# Substitutions in a minibinder against AriR

The target was the two-component-system connector protein AriR from Cronobacter.

Target sequence: MSPITSETAISVALPDAALADYFHRAGDKLAQEAALLGQIVQSMVSDGAALTHKTIIQQLLDELETTKDVAMGDVIRRTLGIVVDHTLDDR

Starting binder sequence: SREAEIARLKEKIAFLKMLIRKVRAGVREAGEEGDARRFEELISILQAFENRLARIQRKLAPLQ

The predicted pose of the binder on its target:
Amino acid sequence: MSPITSETAISVALPDAALADYFHRAGDKLAQEAALLGQIVQSMVSDGAALTHKTIIQQLLDELETTKDVAMGDVIRRTLGIVVDHTLDDR
Amino acid sequence: SREAEIARLKEKIAFLKMLIRKVRAGVREAGEEGDARRFEELISILQAFENRLARIQRKLAPLQ
Repeated sequence: MSPITSETAISVALPDAALADYFHRAGDKLAQEAALLGQIVQSMVSDGAALTHKTIIQQLLDELETTKDVAMGDVIRRTLGIVVDHTLDDR
Repeated sequence: SREAEIARLKEKIAFLKMLIRKVRAGVREAGEEGDARRFEELISILQAFENRLARIQRKLAPLQ
């Protein structure tokens, strides 16, 4: 699927390892969500964009607005919920 | 169809409202703890959600 694992991309780009660990523990249950977040993070790094919880959330909102696929919409919503929850828990 | 678009927009509205509720609780908590950096971060995120919600509500209004 990906040339690098989604968990690796998330871990490298974000200082908060708890999010990467969450996806690691979930395994196949959240594979699509981890892949989506990894792709977004890699794209943002490639573009030189700031990587913060806010910028990731904004990108996920943009993806949600753009997608016409119901199944992908579900994945985006779940991913967005996970990122928000970790943003709220990150102290 | 129009009905499908209405349902889709309503689903996005309900989802955004749930996220806004969570973030508002986080904003209150950060304020109570005196965590200014976290407070400002969460306010900024809340504003992004509220702006998006308003836009979707404007799209939905004429369909009803």

The binding outcomes rest on predicted structures, so both were computed rather than measured.

## Round 1: K22Q and R38Q

Under K22Q and R38Q, predicted affinity fell far below that of the starting design. The binder's Lys22, in helix 1, had formed a salt bridge with target Asp85. Its Arg38, in helix 2, had lain against target Leu88 and hydrogen-bonded to the backbone of Thr87, Leu88 and Asp90. The variant could not be placed reliably on the target. Neutral glutamine may have been a poor substitute for either long, positive side chain.

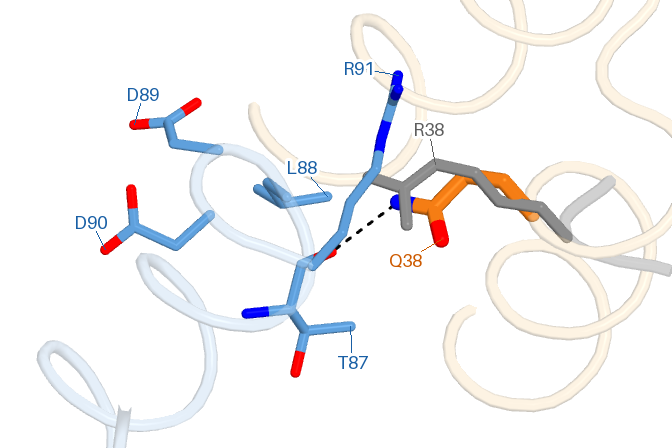
R38Q is shown near target Thr87 to Arg91, with the old side chain gray, the new one orange and target residues blue. Here and below, any dashes link polar atoms that lie close in one sampled model; the text goes by what most predictions agree on, which may be fewer bonds.

## Round 2: F15Y and K59R

With F15Y and K59R in the binder, the computed verdict was worsened binding. In the starting design, still the current lead, Phe15 rested against target Leu64, Arg77 and Leu80, while Lys59 paired with target Glu65. Tyrosine adds a hydroxyl that can be costly to bury, and arginine keeps the charge in a bulkier form. The variant's pose was too uncertain to show which mattered.

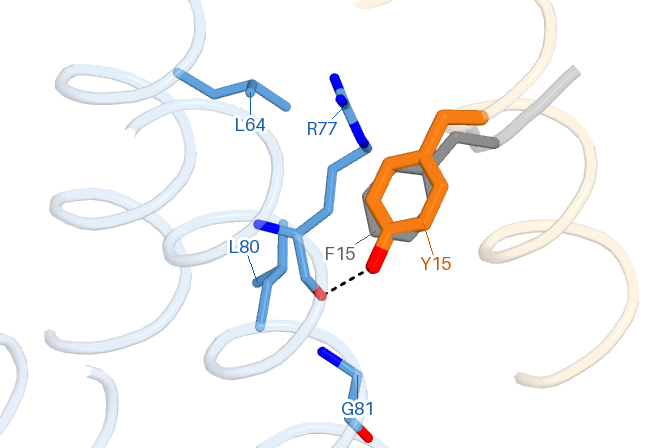
F15Y is shown with target Leu64, Arg77, Leu80 and Gly81.

## Round 3: R24K and S44G

For the R24K and S44G variant, binding was predicted to deteriorate. Binder position 24 made no consistent target contact with either side chain. Binder Ser44 had touched and hydrogen-bonded to target Lys54, which glycine only grazed. That loss, or glycine's tendency to destabilize helices, could account for the result, although S44G was not tested alone.

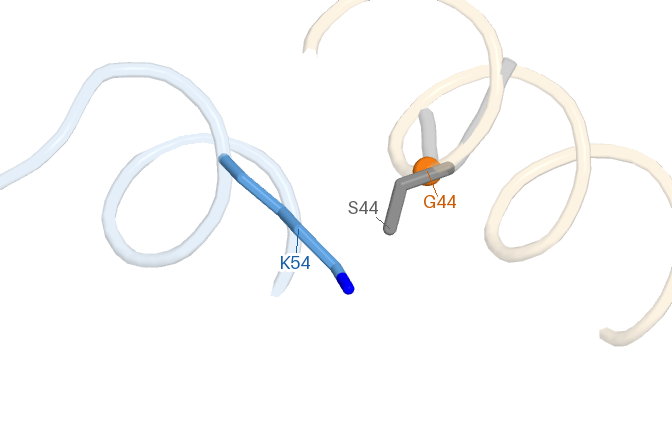
S44G is shown beside target Lys54.

## Round 4: G26W and E29D

The change was G26W with E29D, and the modelled hold on the target was much looser. Binder Gly26 had just reached target Leu88, whereas binder Glu29 had no regular partner. No dependable pose emerged. Tryptophan may have been too large for the space beside target Leu88, and aspartate is also less favorable in a helix than glutamate.

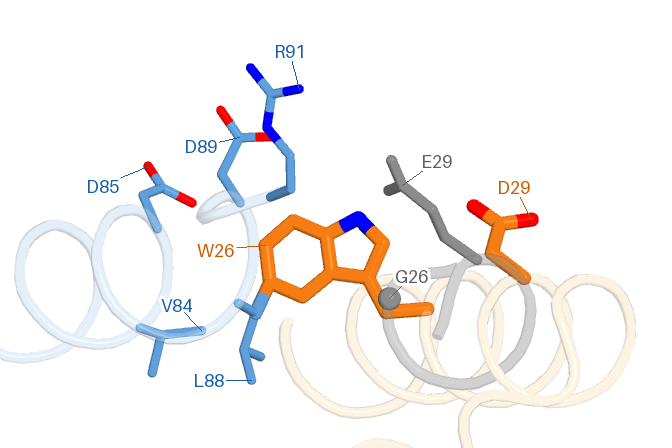
G26W and E29D are shown with target Val84, Asp85, Leu88, Asp89 and Arg91.

## Round 5: K22L and L42F

Under K22L and L42F, predicted affinity dropped steeply. Leucine could not reproduce the salt bridge from binder Lys22 to target Asp85, and phenylalanine put a rigid ring where binder Leu42 had fitted against target Leu88. Lost charge pairing and crowding were both plausible causes, but the model offered no trustworthy arrangement to distinguish them.

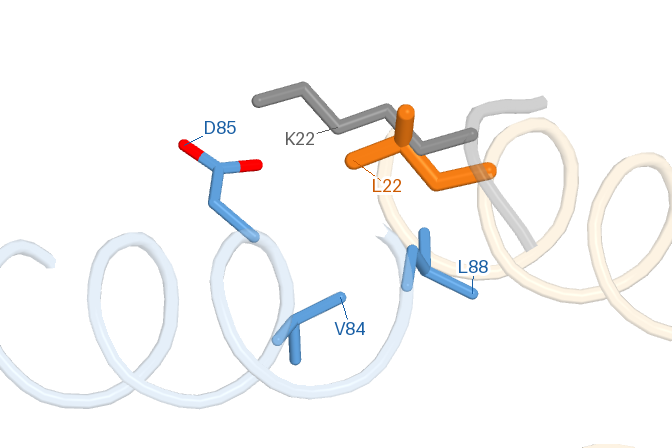
K22L is shown near target Val84, Asp85 and Leu88.

## Round 6: E11Y and I45Q

The computed verdict on E11Y with I45Q was greatly worsened binding. Binder Glu11 had formed a salt bridge with target Arg77, though close to the like-charged Asp74, and binder Ile45 had packed against target Lys54 and Ile57. The variant's placement was uncertain. It may have suffered from losing the charge at position 11, from putting a polar amide into a nonpolar contact at position 45, or from both.

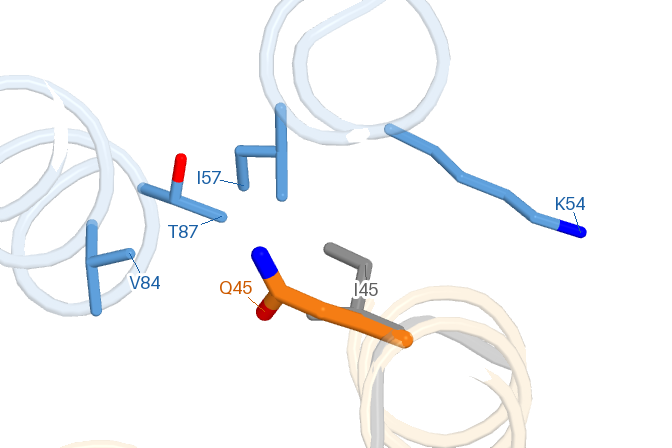
I45Q is shown with target Lys54, Ile57, Val84 and Thr87, with the variant laid onto the earlier design's pose.

## Round 7: F15W, L19F and R38E

For the F15W, L19F and R38E variant, modelled binding deteriorated severely. Larger rings replaced binder Phe15, beside target Leu64, Arg77 and Leu80, and binder Leu19, beside target Val84. Glutamate at position 38 could not donate arginine's hydrogen bonds to the backbone of the target's acidic C-terminal stretch. Without a reliable pose, crowding and charge repulsion remained only possible explanations.

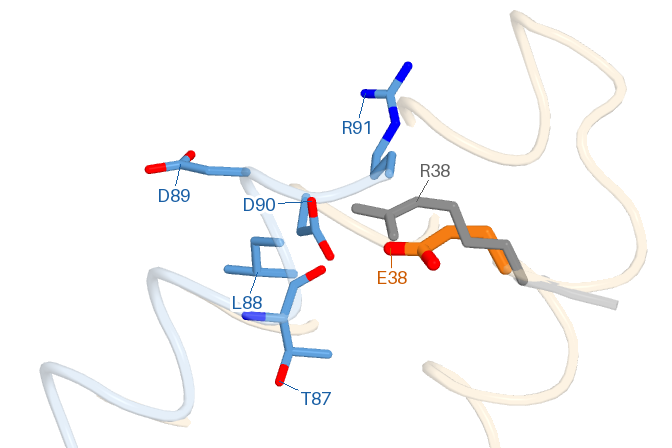
R38E is shown alongside target Thr87 to Arg91.

## Round 8: K12Y, F15P and L42I

The substitutions were K12Y, F15P and L42I, and the predicted hold was neither appreciably tighter nor looser. Binder Tyr12 kept lysine's contact with target Leu64 and also reached Arg77. Binder Pro15 retained target Arg77 but lost Leu64 and Leu80, while binder Ile42 still met target Leu88.

Elsewhere, binder Arg8 gained a hydrogen bond to the backbone of target Glu65, binder Phe49 reached target Leu80, and binder Glu11 lost its salt bridge. Gains may have offset losses, even though proline usually strains a helix. The starting design remained the current lead.

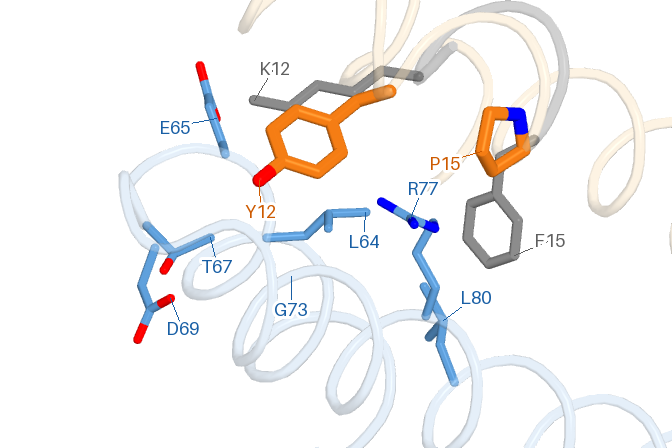
K12Y and F15P are shown with target residues including Leu64, Glu65, Arg77 and Leu80.

## Round 9: R38L and F49Q

Under R38L and F49Q, expected affinity went down. Binder Leu38 lay against target Arg91, without arginine's backbone hydrogen bonds. Binder Phe49 had spanned target Ile57, Leu61 and Val84, whereas glutamine met only Leu61. Binder Arg52 also lost its hydrogen bond to the backbone of target Leu61. New packing by binder Lys12 and Leu16, against target Glu65 and Leu61 respectively, apparently did not compensate.

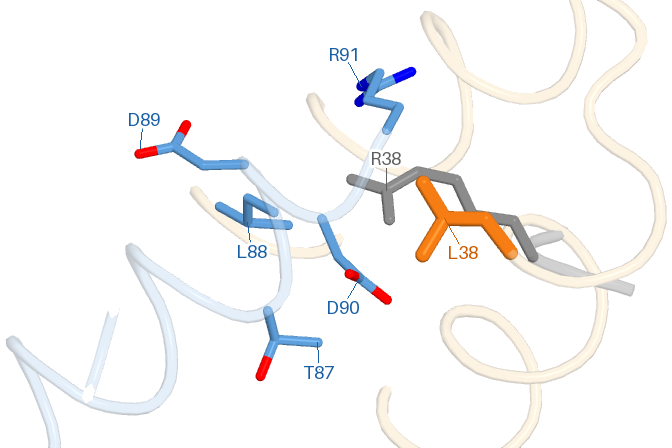
R38L is shown with target Thr87 to Arg91.

## Round 10: I43S and R52E

With I43S and R52E in the binder, the computed verdict was greatly improved binding, and this variant became the current lead. Binder position 43 had no persistent target contact before or after. Binder Glu52 stayed against target Leu61 but gave up arginine's hydrogen bond to that residue's backbone and its salt bridge with target Asp62. It also sat near the like charge of target Glu65.

Binder Phe49 gained packing against target Leu80, as did binder Arg55 against target Glu65. Helix 2 may have settled more favorably, but the contacts did not readily explain so large a gain, and neither substitution was isolated.

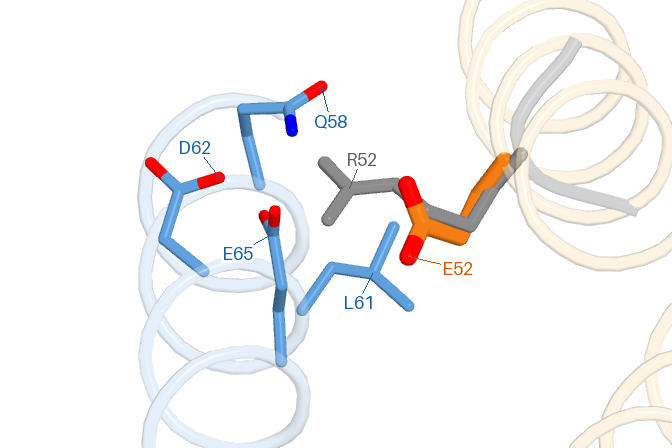
R52E is shown among target Gln58, Leu61, Asp62 and Glu65.

## Round 11: K22V and S44W

For the K22V and S44W variant, predicted binding deteriorated sharply relative to the new lead, and no credible pose was found. Valine removed the charge that binder Lys22 had offered target Asp85. Tryptophan may also have been too bulky where binder Ser44 had sat beside target Lys54.

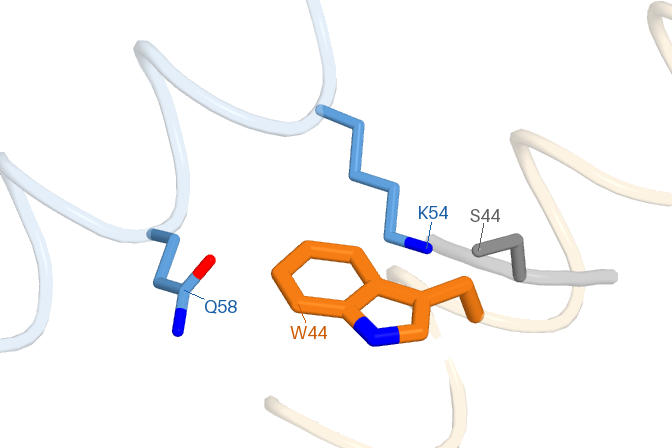
S44W is shown near target Lys54 and Gln58.

## Round 12: K12E, K22Y and I45T

The changes were K12E, K22Y and I45T, and the modelled hold became far looser. In the current lead, Lys12 touched target Leu64 and hydrogen-bonded to its backbone, Lys22 paired with target Asp85, and Ile45 lay against target Lys54 and Ile57. The variant's contacts could not be established. Removing positive charges and shrinking a hydrophobic side chain may have weakened separate parts of the interface at once.

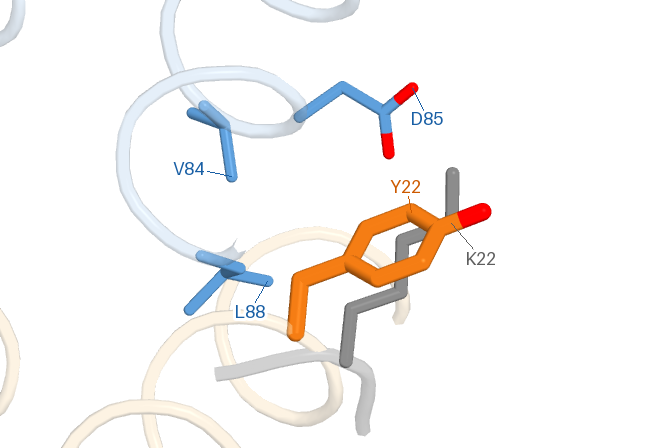
K22Y is shown with target Val84, Asp85 and Leu88.

## Round 13: L19F, E41N and F49Y

Under L19F, E41N and F49Y, computed affinity went down by a wide margin. Binder Leu19 and Phe49 had shared target Leu80 and Val84, with Phe49 also covering target Ile57 and Leu61. Binder Glu41 had only brushed target His53 and Thr87. Extra bulk and a hydroxyl may have suited the hydrophobic patch poorly, although the pose was too doubtful to confirm this.

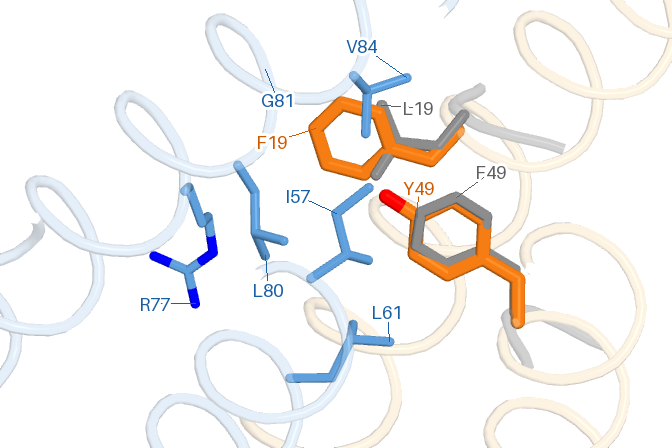
F49Y and L19F are shown with target residues including Ile57, Leu61, Leu80 and Val84.

## Round 14: E11D, L19E and R55M

The predicted verdict on E11D, L19E and R55M was much worse binding, with no reliable placement. Binder Glu11 had only skimmed target Arg77 in the current lead. L19E put a charge where leucine had met the nonpolar target residues Leu80 and Val84, and R55M removed the charge behind a salt bridge with target Glu65. Either could have been costly.

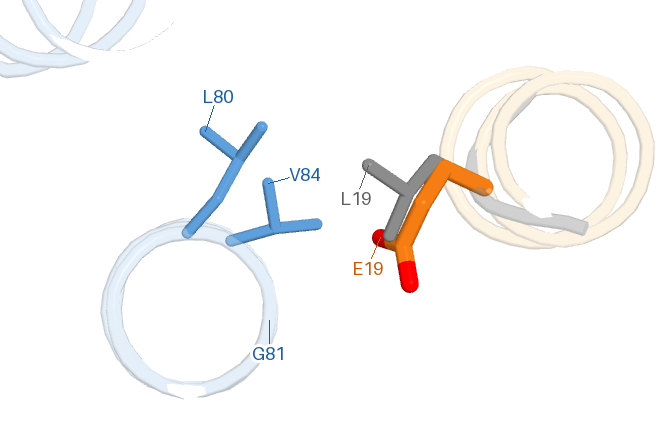
L19E is shown near target Leu80, Gly81 and Val84, with the variant superimposed on the earlier design's pose.

## Round 15: A48L, F49L and E52T

For the A48L, F49L and E52T variant, binding was predicted to improve, and all three substitutions were carried forward into the current lead. Binder Ala48 had scarcely reached target Gln58 and Leu61, whereas leucine packed against target Lys54 and Gln58. Binder Leu49 kept only target Leu61 from phenylalanine's broader footprint. Binder Thr52 also met Leu61, without placing a negative charge near target Glu65.

In helix 1, Arg8 gained contact with target Lys68, and Lys12 added hydrogen bonds to the backbone of target Glu65 and Thr67. Together, the new contacts and reduced repulsion may have outweighed the packing lost at position 49.

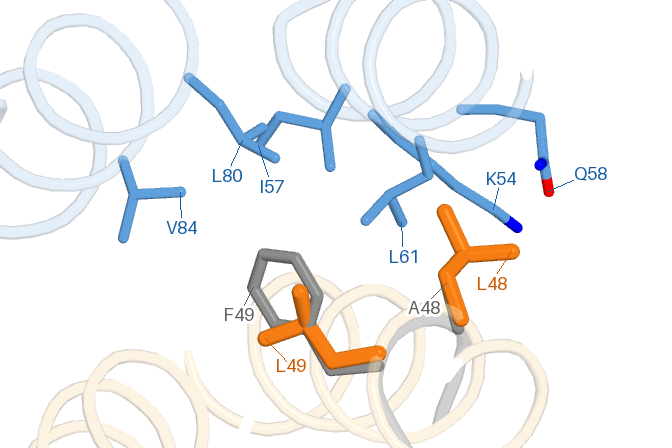
F49L and A48L are shown with target Lys54, Ile57, Gln58, Leu61, Leu80 and Val84.

## Round 16: R8E, E11R and K12A

The substitutions were R8E, E11R and K12A, and the expected hold stayed about the same. Binder Glu8 formed a salt bridge with target Arg77, in place of arginine's contact with target Lys68. Binder Arg11 lay against target Val70 and Arg77, bringing a like charge where glutamate had supplied an opposite one. Binder Ala12 still touched target Leu64 but lacked lysine's hydrogen bonds.

Binder Phe15 lost target Leu64, and binder Lys59 exchanged its salt bridge with target Glu65 for a hydrogen bond to that residue's backbone. Relocating the acidic partner of target Arg77 may have cushioned these losses. The current lead was retained.

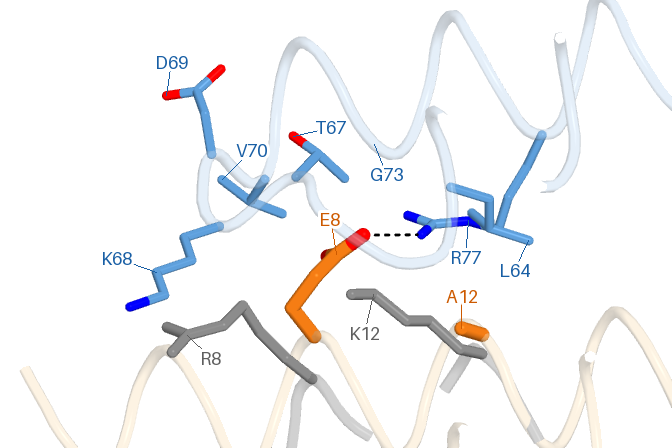
K12A and R8E are shown with target residues including Leu64, Thr67, Lys68, Val70 and Arg77.

## Round 17: F15S and D35A

Under F15S and D35A, predicted affinity held roughly steady, and the current lead was unchanged. Binder Ser15 lost the ring's contacts with target Leu64 and Leu80 but touched and hydrogen-bonded to Arg77. Position 35, in the binder's loop, had no lasting target contact in either form. Binder Arg8 gained a hydrogen bond to the backbone of target Lys68 and contact with Val70, while target Glu65 lost its hydrogen bond from binder Lys12 and its salt bridge with binder Lys59. These exchanges may have balanced out.

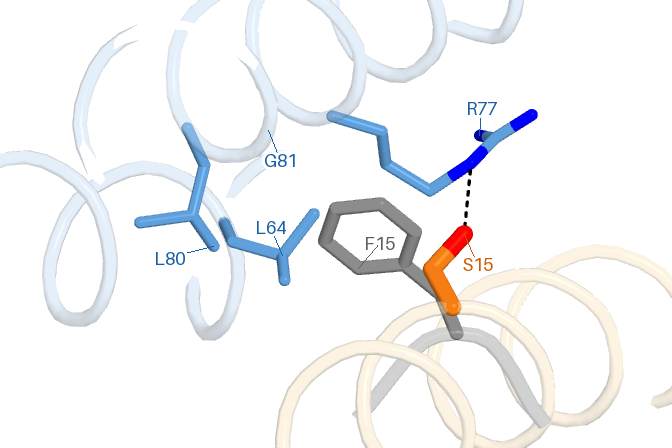
F15S is shown beside target Leu64, Arg77, Leu80 and Gly81.

## The final design and what the predictions favored

The best design overall was that of round 15, which carried I43S, A48L, F49L and R52T relative to the start. It was predicted to bind far better than the starting design, with a confidently modelled interface.

Final binder sequence: SREAEIARLKEKIAFLKMLIRKVRAGVREAGEEGDARRFEELSSILQLLENTLARIQRKLAPLQ

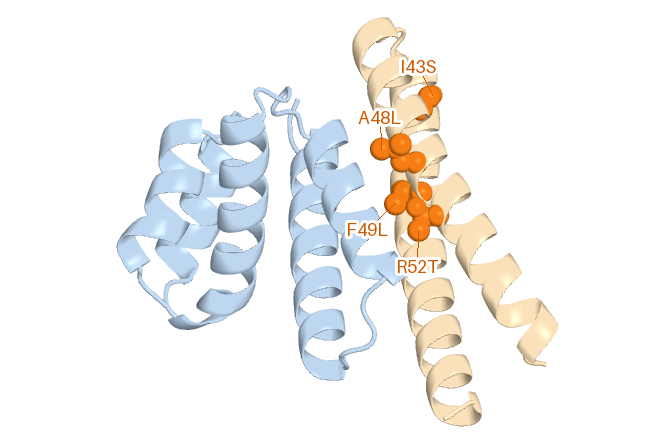
The final complex is shown with the target pale blue, the binder pale orange and the side chains that differ from the start as orange spheres.

Because every round combined substitutions, the preferences of individual positions remain inferences. The predictions favored a hydrophobic center of moderately sized binder side chains: Leu19 against target Leu80 and Val84, leucine or isoleucine at 42 against target Leu88, and Ile45 against target Lys54 and Ile57. Beside these, they favored the combination of Leu48, Leu49 and a neutral Thr52 over target Lys54, Gln58 and Leu61, with a small serine at 44.

Around this center, the best design kept complementary charges: binder Lys22 for target Asp85, binder Glu33 for target Arg91, and binder Arg55 and Lys59 for target Glu65. Binder Arg38 donated hydrogen bonds to the target's C-terminal backbone. Binder positions 8, 11, 12 and 15 were more permissive, accepting very different side chains in some combinations.

The predictions argued most consistently against replacing binder Lys22 or Arg38, since every variant that did so fared worse. They also disfavored variants with aromatic bulk at binder positions 19, 26, 42 or 44, a larger ring at 15, glycine at 44, or polar groups at 19, 45 or 49.